Target, a bacterial YCII-related domain-containing protein: MKFLCLAYGDEAGWNGLSDSEKKETLAQDKVIEERGNLMSAVQPTVTAVRNWDQKLHVTEGIEETHDLPLAGFSIIEAANVEEVIALVANTPCARANGVIEIRQLWNTSS

Starting design, a 91-residue minibinder: NPSRRTLEVLNFQVVEFDEDGDIKRNVNVALMTIKNDDGTYTAVITIDDYRADEGMEITRFDFDGLTEEGLDEIREAVEELREELEEEAAQ

Folding the sequences together gives this model.
Amino acid sequence: MKFLCLAYGDEAGWNGLSDSEKKETLAQDKVIEERGNLMSAVQPTVTAVRNWDQKLHVTEGIEETHDLPLAGFSIIEAANVEEVIALVANTPCARANGVIEIRQLWNTSS
Amino acid sequence: NPSRRTLEVLNFQVVEFDEDGDIKRNVNVALMTIKNDDGTYTAVITIDDYRADEGMEITRFDFDGLTEEGLDEIREAVEELREELEEEAAQ
């Protein structure tokens, strides 16, 4: 199974971690990445596109849909959600006053 | 307000770095517990053991129908595992 993990967090949360906590959480990110999982940080600027009823509307700006900005994402392959929880629990946003949202991808027919 | 269920979770990470500051080993352990409708507990332990030259090994233990005493025994075993891993990392 594949899971989309959305990491929300800000600079204040990151700066609240001790130096050892920063090192530990970055190590967890590296381990997830070395499993072959896709992982990246993202910039806060958003381009939003809506085309309801063929009426195109494009907006640009900083993300406003969450209390914290989206800071990054990963695509994790695991047998179940409990494995994903264990993998992301010690990542930066999970530890740094942020949150990780885990969403299972729809399976495609194989 | 929509209701949310919060799982009780005990988790820890033990990381070892080599002399160059690269990851030698990284262990994540999570104990997740849920109280069932019948008053028993379900517990799941996940152990993610990453070793730089071997990759990751994931181990899962499932326990169902636990009494509160049985759950306490599992919590103690997980804490003993933490102590062992921390001692190994300090060597």
């Amino acid at each position: 199974m594949k899971f989309l993990c959305l990491a929300y967090g800000d600079e204040a949360g990151w700066n609240g971690l001790s130096d050892s906590e920063k090192k530990e959480t970055l190590a967890q990110d590296k381990v997830i990445e070395e499993r072959g999982n896709l992982m990246s940080a993202v910039q806060p600027t958003v381009t939003a596109v809506r085309n309801w009823d063929q009426k195109l509307h494009v907006t640009e700006g900083i993300e406003e849909t969450h209390d914290l900005p989206l800071a990054g994402f990963s695509i994790i392959e695991a047998a179940n959600v409990e494995e994903v929880i264990a993998l992301v629990a010690n990542t930066p946003c999970a530890r740094a006053n942020g949150v990780i949202e885990i969403r299972q991808l729809w399976n495609t027919s194989s | 307000n929509p209701s949310r269920r919060t799982l009780e979770v005990l988790n820890f990470q033990v990381v070892e770095f080599d002399e160059d500051g690269d990851i030698k080993r990284n262990v994540n352990v999570a104990l997740m517990t849920i109280k069932n409708d019948d008053g028993t507990y379900t517990a799941v332990i996940t152990i993610d053991d990453y070793r730089a030259d071997e990759g990751m090994e994931i181990t899962r233990f499932d326990f169902d129908g636990l009494t509160e005493e049985g759950l306490d025994e599992i919590r103690e075993a997980v804490e003993e595992l933490r102590e062992e891993l921390e001692e190994e990392a300090a060597q």

All structures and outcomes below were computed, with each design assessed at its predicted interface, and none were measured.

## Variant 1: Met32Phe

It seemed from the prediction that the Met32Phe variant bound the target more strongly than the starting design. In the binder's second strand, both side chains lay against the target's helical Glu82 and Ile85, while binder Thr46 drew back from target Ala86. With the partners of position 32 unchanged, the broad, rigid ring may simply have covered their nonpolar atoms better than flexible methionine. This variant became the parent sequence.

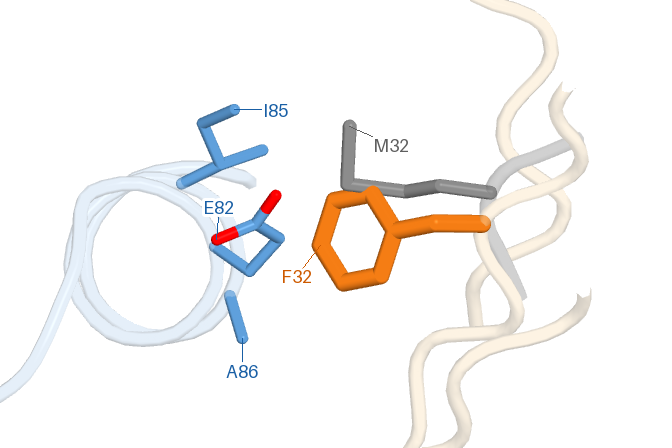
Met32Phe beside target Glu82, Ile85 and Ala86, with the old side chain in gray, the new one in orange and target residues in blue. Here and below, any dashes link polar atoms that lie close in one sampled model; the text counts only contacts that most of the models share.

## Variant 2: Phe17Tyr

The Phe17Tyr variant was predicted to be a looser binder than the parent sequence. Phe17, in the first strand, had rested against the target's helical Lys23 and Ala27, whereas tyrosine kept only Lys23. The added hydroxyl found no hydrogen-bond partner on the target and may have shifted the ring away from the alanine. Phenylalanine was retained.

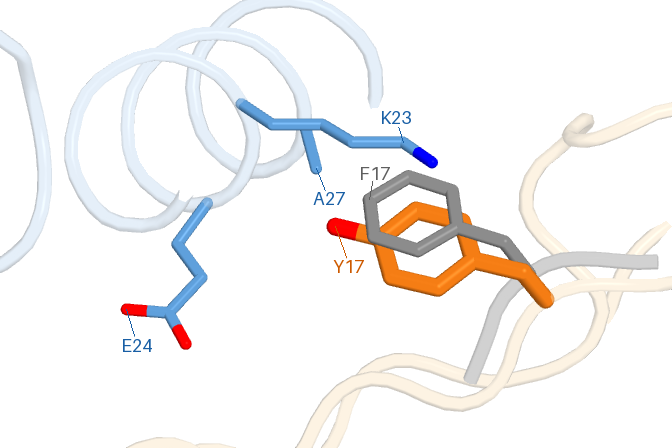
Phe17Tyr near target Lys23, Glu24 and Ala27.

## Variant 3: Thr46Val

Against the target, the Thr46Val variant performed far better in the model than the parent sequence. Thr46, in the third strand, had only grazed target Ala86, but valine nestled against Glu82, Glu83 and Ala86. Elsewhere, binder Ile23 gained contact with target Val31, binder Asp48 with target Leu87, and binder Ile58 with target Glu83.

Valine has nearly the shape of threonine, with a methyl in place of the hydroxyl. It probably suited a surface made of an alanine and the carbon stems of glutamates, letting the sheet settle closer. The parent sequence now carried Met32Phe/Thr46Val.

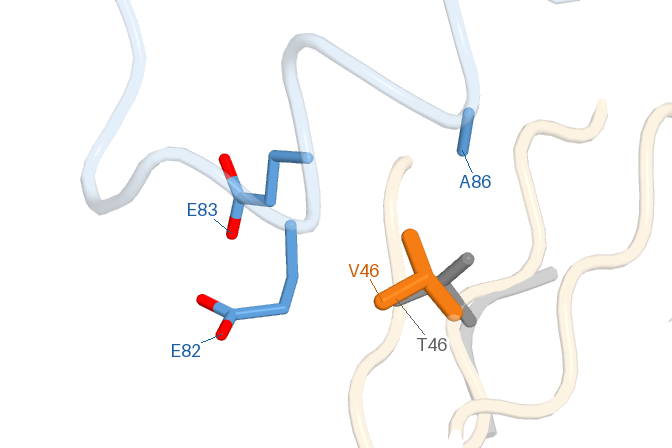
Thr46Val with target Glu82, Glu83 and Ala86.

## Variant 4: Ile45Val

The Ile45Val variant appeared, by prediction, to bind about as strongly as the parent sequence. Neither residue made steady contact with the target. Neighboring side chains in a strand point to opposite faces, so position 45 presumably faced away from the surface that Val46 touched. The substitution was not kept.

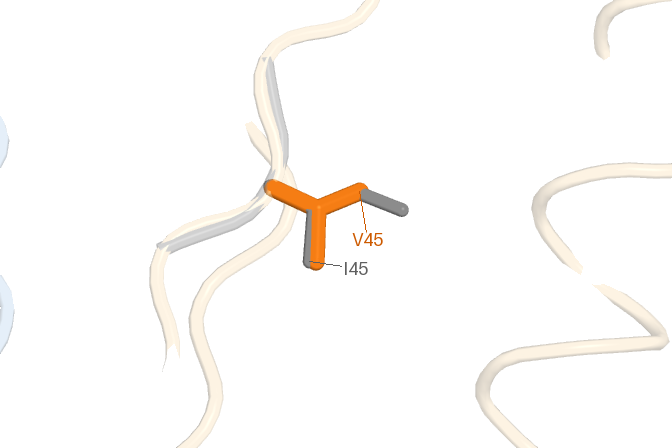
Ile45Val, with no target residue close enough to be drawn.

## Variant 5: Tyr50Asn/Ile58Phe

The Tyr50Asn/Ile58Phe variant was computed to be a far looser binder than the parent sequence. In the third strand, Tyr50 had touched target Val31 and hydrogen-bonded to target Glu34, and the shorter asparagine kept only Val31. In the fourth strand, Phe58 retained isoleucine's contacts with target Glu83 and Leu87 and added Arg35. Meanwhile, binder Ile23 and Met56 lost target Val31, and binder Asp48 lost target Leu87.

The missing hydrogen bond, a bulky ring propping the surfaces apart, or both could have been responsible. Neither substitution was carried forward.

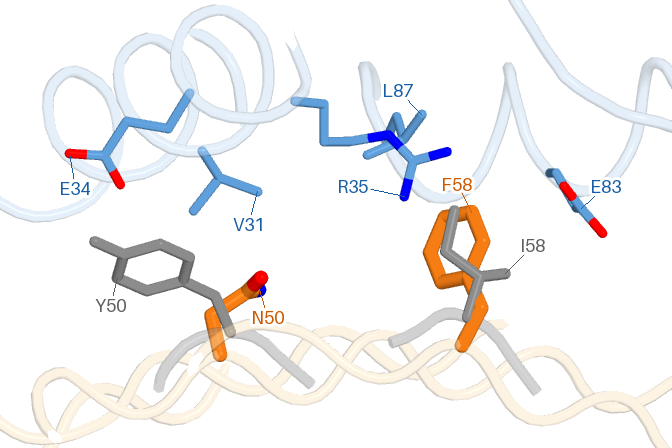
Tyr50Asn/Ile58Phe among target Val31, Glu34, Arg35, Glu83 and Leu87.

## Variant 6: Val46Arg/Met56Thr

In the model, the Val46Arg/Met56Thr variant fared far worse against the target than the parent sequence. Arg46 formed a salt bridge with target Glu83 but gave up valine's contacts with Glu82 and Ala86. Met56, in the fourth strand, had spanned target Val31, Arg35 and Leu87, none of which threonine steadily reached. Binder Ile23, Ala30 and Asp48 also lost their respective contacts with target Val31, Ala86 and Leu87.

The new charge pair apparently could not offset so much lost packing, although the blame could not be divided between the substitutions. Both were dropped.

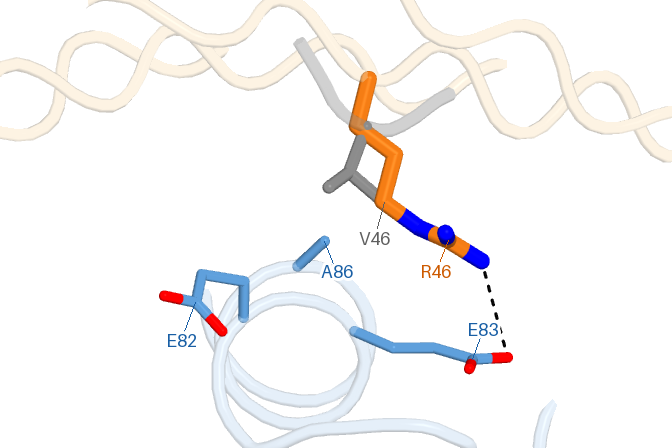
Val46Arg with target Glu82, Glu83 and Ala86.

## Variant 7: Thr67Ser

The prediction suggested that the Thr67Ser variant bound about as strongly as the parent sequence. Position 67 lay in a binder loop with no steady target contact before or after, so removing a methyl group there had little to act on. The parent sequence was unchanged.

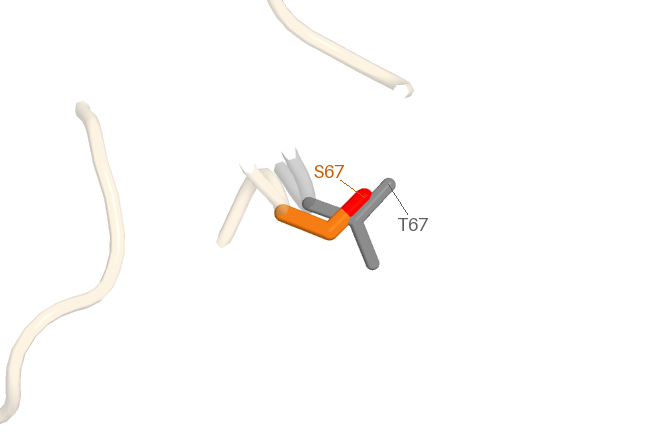
Thr67Ser, with no target residue within drawing range.

## Variant 8: Ala30Gly

The Ala30Gly variant was expected to be a looser binder than the parent sequence. The methyl of binder Ala30, in the second strand, had met target Ala86. Glycine lost that contact, and binder Ile23 slipped away from target Val31. Removing the methyl probably left a small gap, and glycine's flexibility may also have loosened the strand. Alanine stayed.

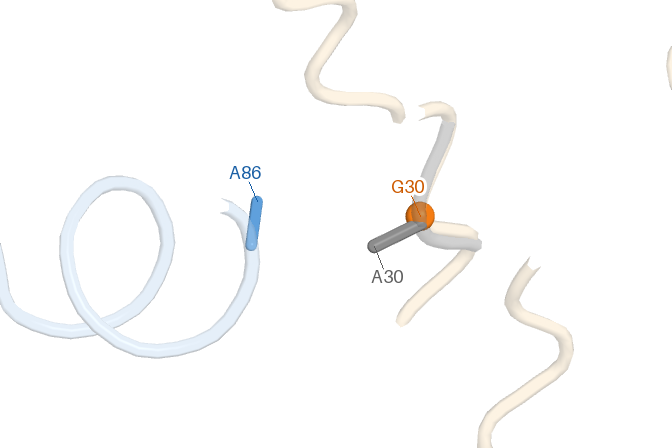
Ala30Gly opposite target Ala86.

## Variant 9: Ser3Lys/Asp48Leu

Against the target, the Ser3Lys/Asp48Leu variant did better in the prediction than the parent sequence. Position 3, in a loop, had no steady target contact as either residue. In the third strand, Asp48 had touched target Leu87, and leucine reached both Leu87 and Ala86. Binder Gln13 also gained a hydrogen bond to target Gln28.

Replacing a carboxylate with a hydrocarbon beside these nonpolar residues was a plausible explanation, but neither substitution was tested alone. Both joined Met32Phe/Thr46Val in the parent sequence.

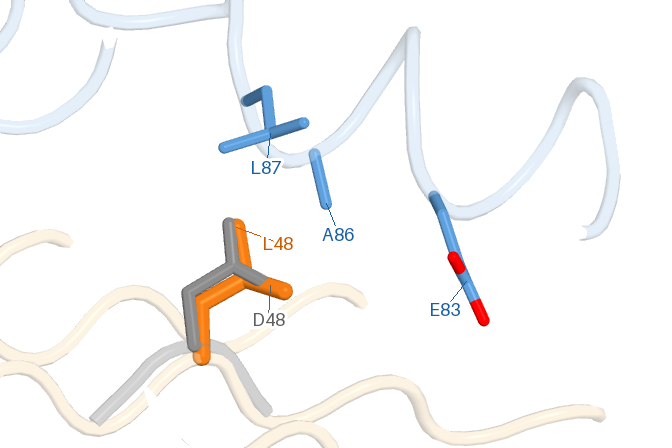
Asp48Leu with target Glu83, Ala86 and Leu87.

## Variant 10: Arg60Ile

It seemed from the model that the Arg60Ile variant bound far less strongly than the parent sequence. Arg60, in the fourth strand, had hydrogen-bonded to Asn80 in a target loop and formed a salt bridge with target Glu82. Isoleucine merely leaned against target Glu83. This acidic end of the site apparently called for a long, positively charged hydrogen-bond donor, and arginine was retained.

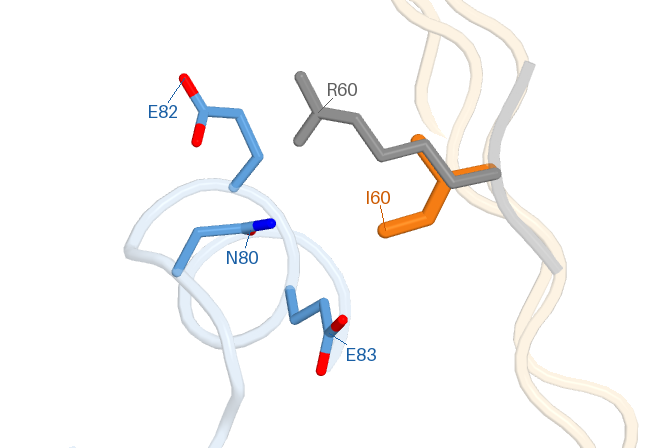
Arg60Ile near target Asn80, Glu82 and Glu83.

## Variant 11: Gln13Phe

The Gln13Phe variant came out as a looser predicted binder than the parent sequence. Gln13, in the first strand, had hydrogen-bonded to target Gln28 and to the backbone of target Glu24, while lying against Glu24 and Asn90. Phenylalanine preserved the packing but could not make the hydrogen bonds, which probably left polar target groups covered without a partner. The substitution was set aside.

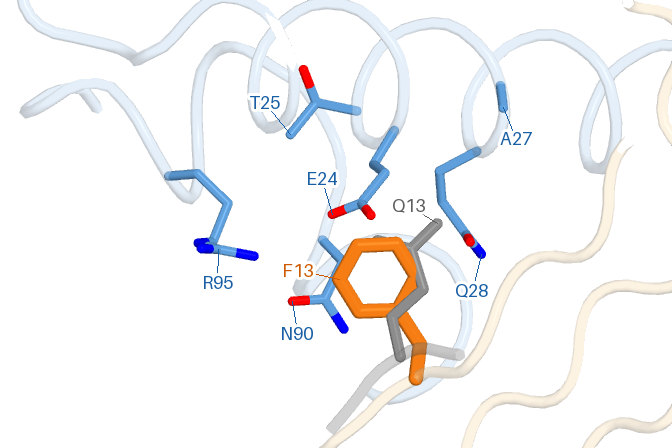
Gln13Phe among target residues including Glu24, Gln28 and Asn90.

## Variant 12: Val15Pro/Leu48Met

The Val15Pro/Leu48Met variant performed far worse against the modelled target than the parent sequence. Val15, in the first strand, had rested against target Glu24, which proline only brushed. Met48 kept leucine's contacts with target Ala86 and Leu87 and added Glu83. Binder Gln13 lost its hold on target Glu24, including the backbone hydrogen bond, along with its bond to target Gln28.

Proline lacks a backbone NH and fits poorly in strands, so it may have displaced nearby Gln13. Methionine's own effect remained unknown, and neither substitution was kept.

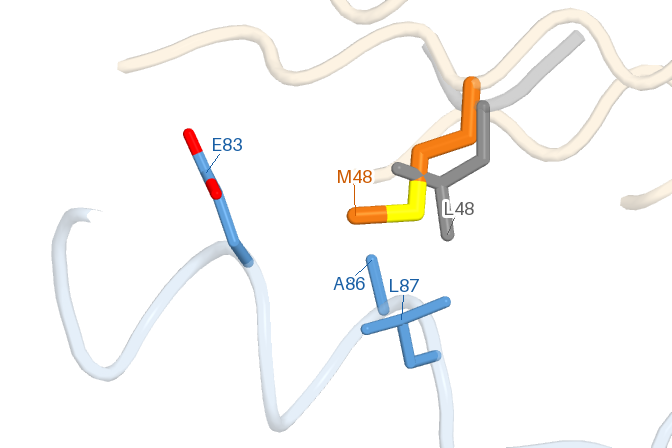
Leu48Met with target Glu83, Ala86 and Leu87.

## Variant 13: Ile23Val/Asn28Ser

By prediction, the Ile23Val/Asn28Ser variant appeared to bind less strongly than the parent sequence. Ile23, in a binder loop, had covered target Ala27, Lys30 and Val31, while valine reached only Ala27. Binder Asn28, in the second strand, had bridged target Gln28 and Asn90 with hydrogen bonds, and serine kept only the bond to Gln28. Each shorter side chain lost reach, and either could have contributed. The parent sequence stood.

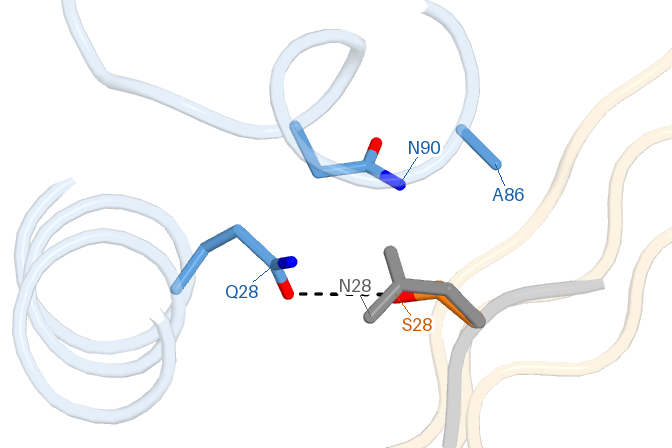
Asn28Ser near target Gln28, Ala86 and Asn90.

## Variant 14: Asn28Gln

The Asn28Gln variant was modelled as a far looser binder than the parent sequence. The binder's new glutamine kept the hydrogen bond to target Asn90 and touched target Ala86, but lost the bond to target Gln28. Binder Gln13 lost its bond to that same residue.

The amide was still present, only a methylene farther out, so geometry was the likely problem. Of the residues tried here, only asparagine bridged both partners, and it was retained.

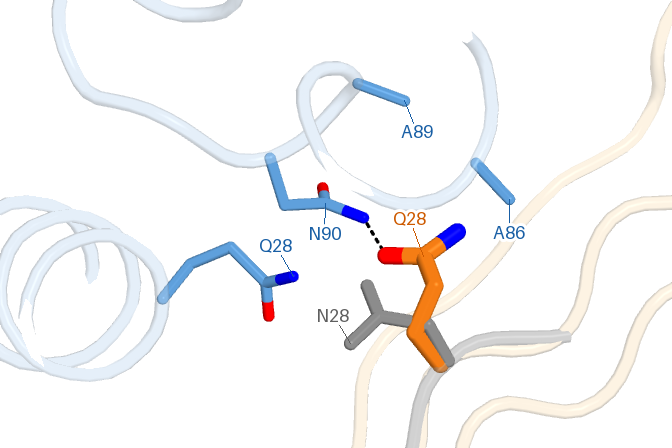
Asn28Gln with target Gln28, Ala86, Ala89 and Asn90.

## Variant 15: Ala30Gln/Ile58Thr

Against the target, the Ala30Gln/Ile58Thr variant did worse in the computation than the parent sequence. Binder Gln30 touched target Ala86, as alanine had. Thr58 kept isoleucine's contact with target Glu83 and added a hydrogen bond to it, while binder Val46 lost contact with that glutamate.

These small changes did not clearly explain the result. Glutamine may have crowded a tight space, or threonine may have offered too little nonpolar surface. Neither was adopted.

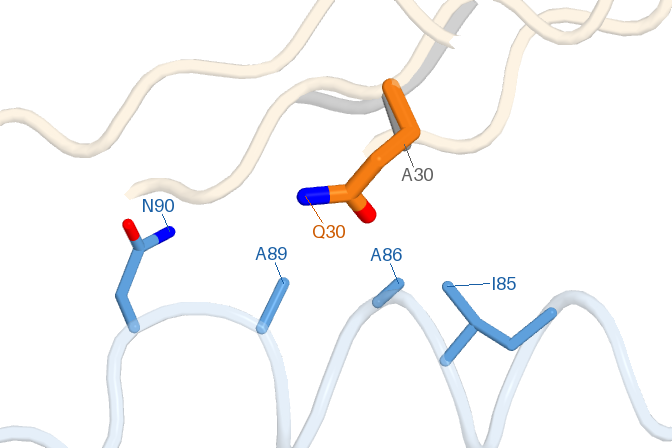
Ala30Gln near target Ile85, Ala86, Ala89 and Asn90.

## Variant 16: Phe32Ile/Met56Leu

The model suggested that the Phe32Ile/Met56Leu variant bound less strongly than the parent sequence. Ile32 touched target Glu82 and Ile85, as phenylalanine had, and binder Val44 gained contact with Glu82. Leu56 kept target Val31 but lost methionine's contacts with Arg35 and Leu87. The shorter reach at position 56, the loss of the ring at position 32, or both may have mattered. Both substitutions were dropped.

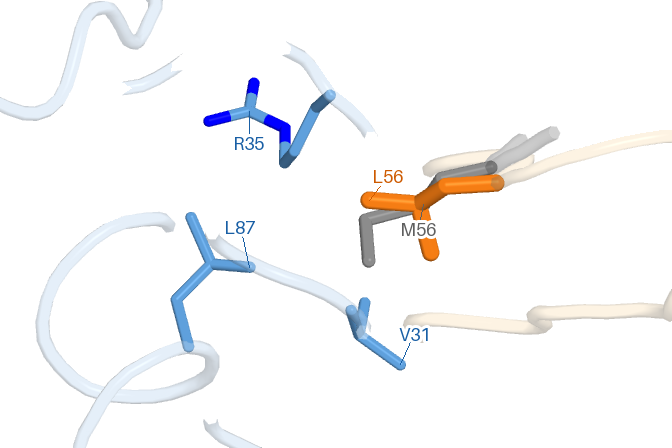
Met56Leu with target Val31, Arg35 and Leu87.

## Final design

The best design overall was variant 9, carrying Ser3Lys/Met32Phe/Thr46Val/Asp48Leu. Its interface was confidently modelled, and it was predicted to bind far better than the starting design.

Final sequence: NPKRRTLEVLNFQVVEFDEDGDIKRNVNVALFTIKNDDGTYTAVIVILDYRADEGMEITRFDFDGLTEEGLDEIREAVEELREELEEEAAQ

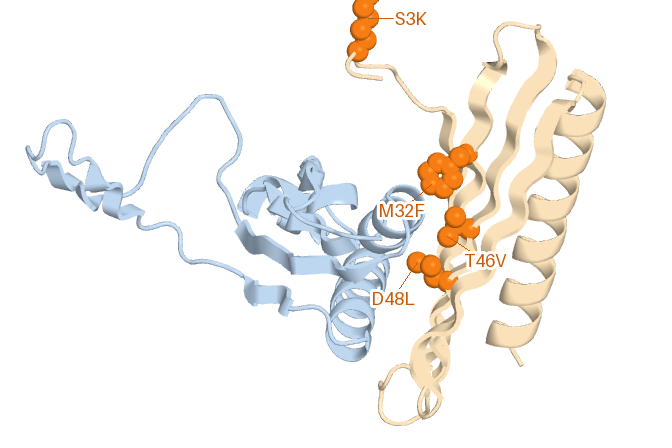
The whole final complex, with the target in pale blue, the binder in pale orange and the side chains that differ from the start as orange spheres.

## What the predictions favored

The predictions favored a binder sheet laying well-fitted nonpolar side chains across the target's helices. Around target Glu82 to Leu87, that meant a small alanine at binder position 30, an aromatic ring at 32 and a compact valine at 46. Around target Lys23 to Arg35, phenylalanine was preferred to tyrosine at binder position 17. The best design also had leucine at 48, isoleucine at 23 and 58, and a long methionine at 56, though these were only varied in pairs.

Polar side chains were favored where they met matching partners: binder Gln13 with target Glu24 and Gln28, binder Asn28 between target Gln28 and Asn90, and binder Arg60 with target Asn80 and Glu82. Binder Tyr50 bonded to target Glu34 but was never varied alone. Binder Asn11 and Asn26, which bonded to target Asn90 and Gln28 respectively, went untested.

The predictions argued against replacing Gln13 or Arg60 with nonpolar residues, lengthening Asn28, or reducing Ala30 to glycine, and more tentatively against proline in the first strand. Conservative substitutions away from the interface made little difference, and variants that gained a salt bridge or hydrogen bond to target Glu83 while losing nearby packing were disfavored.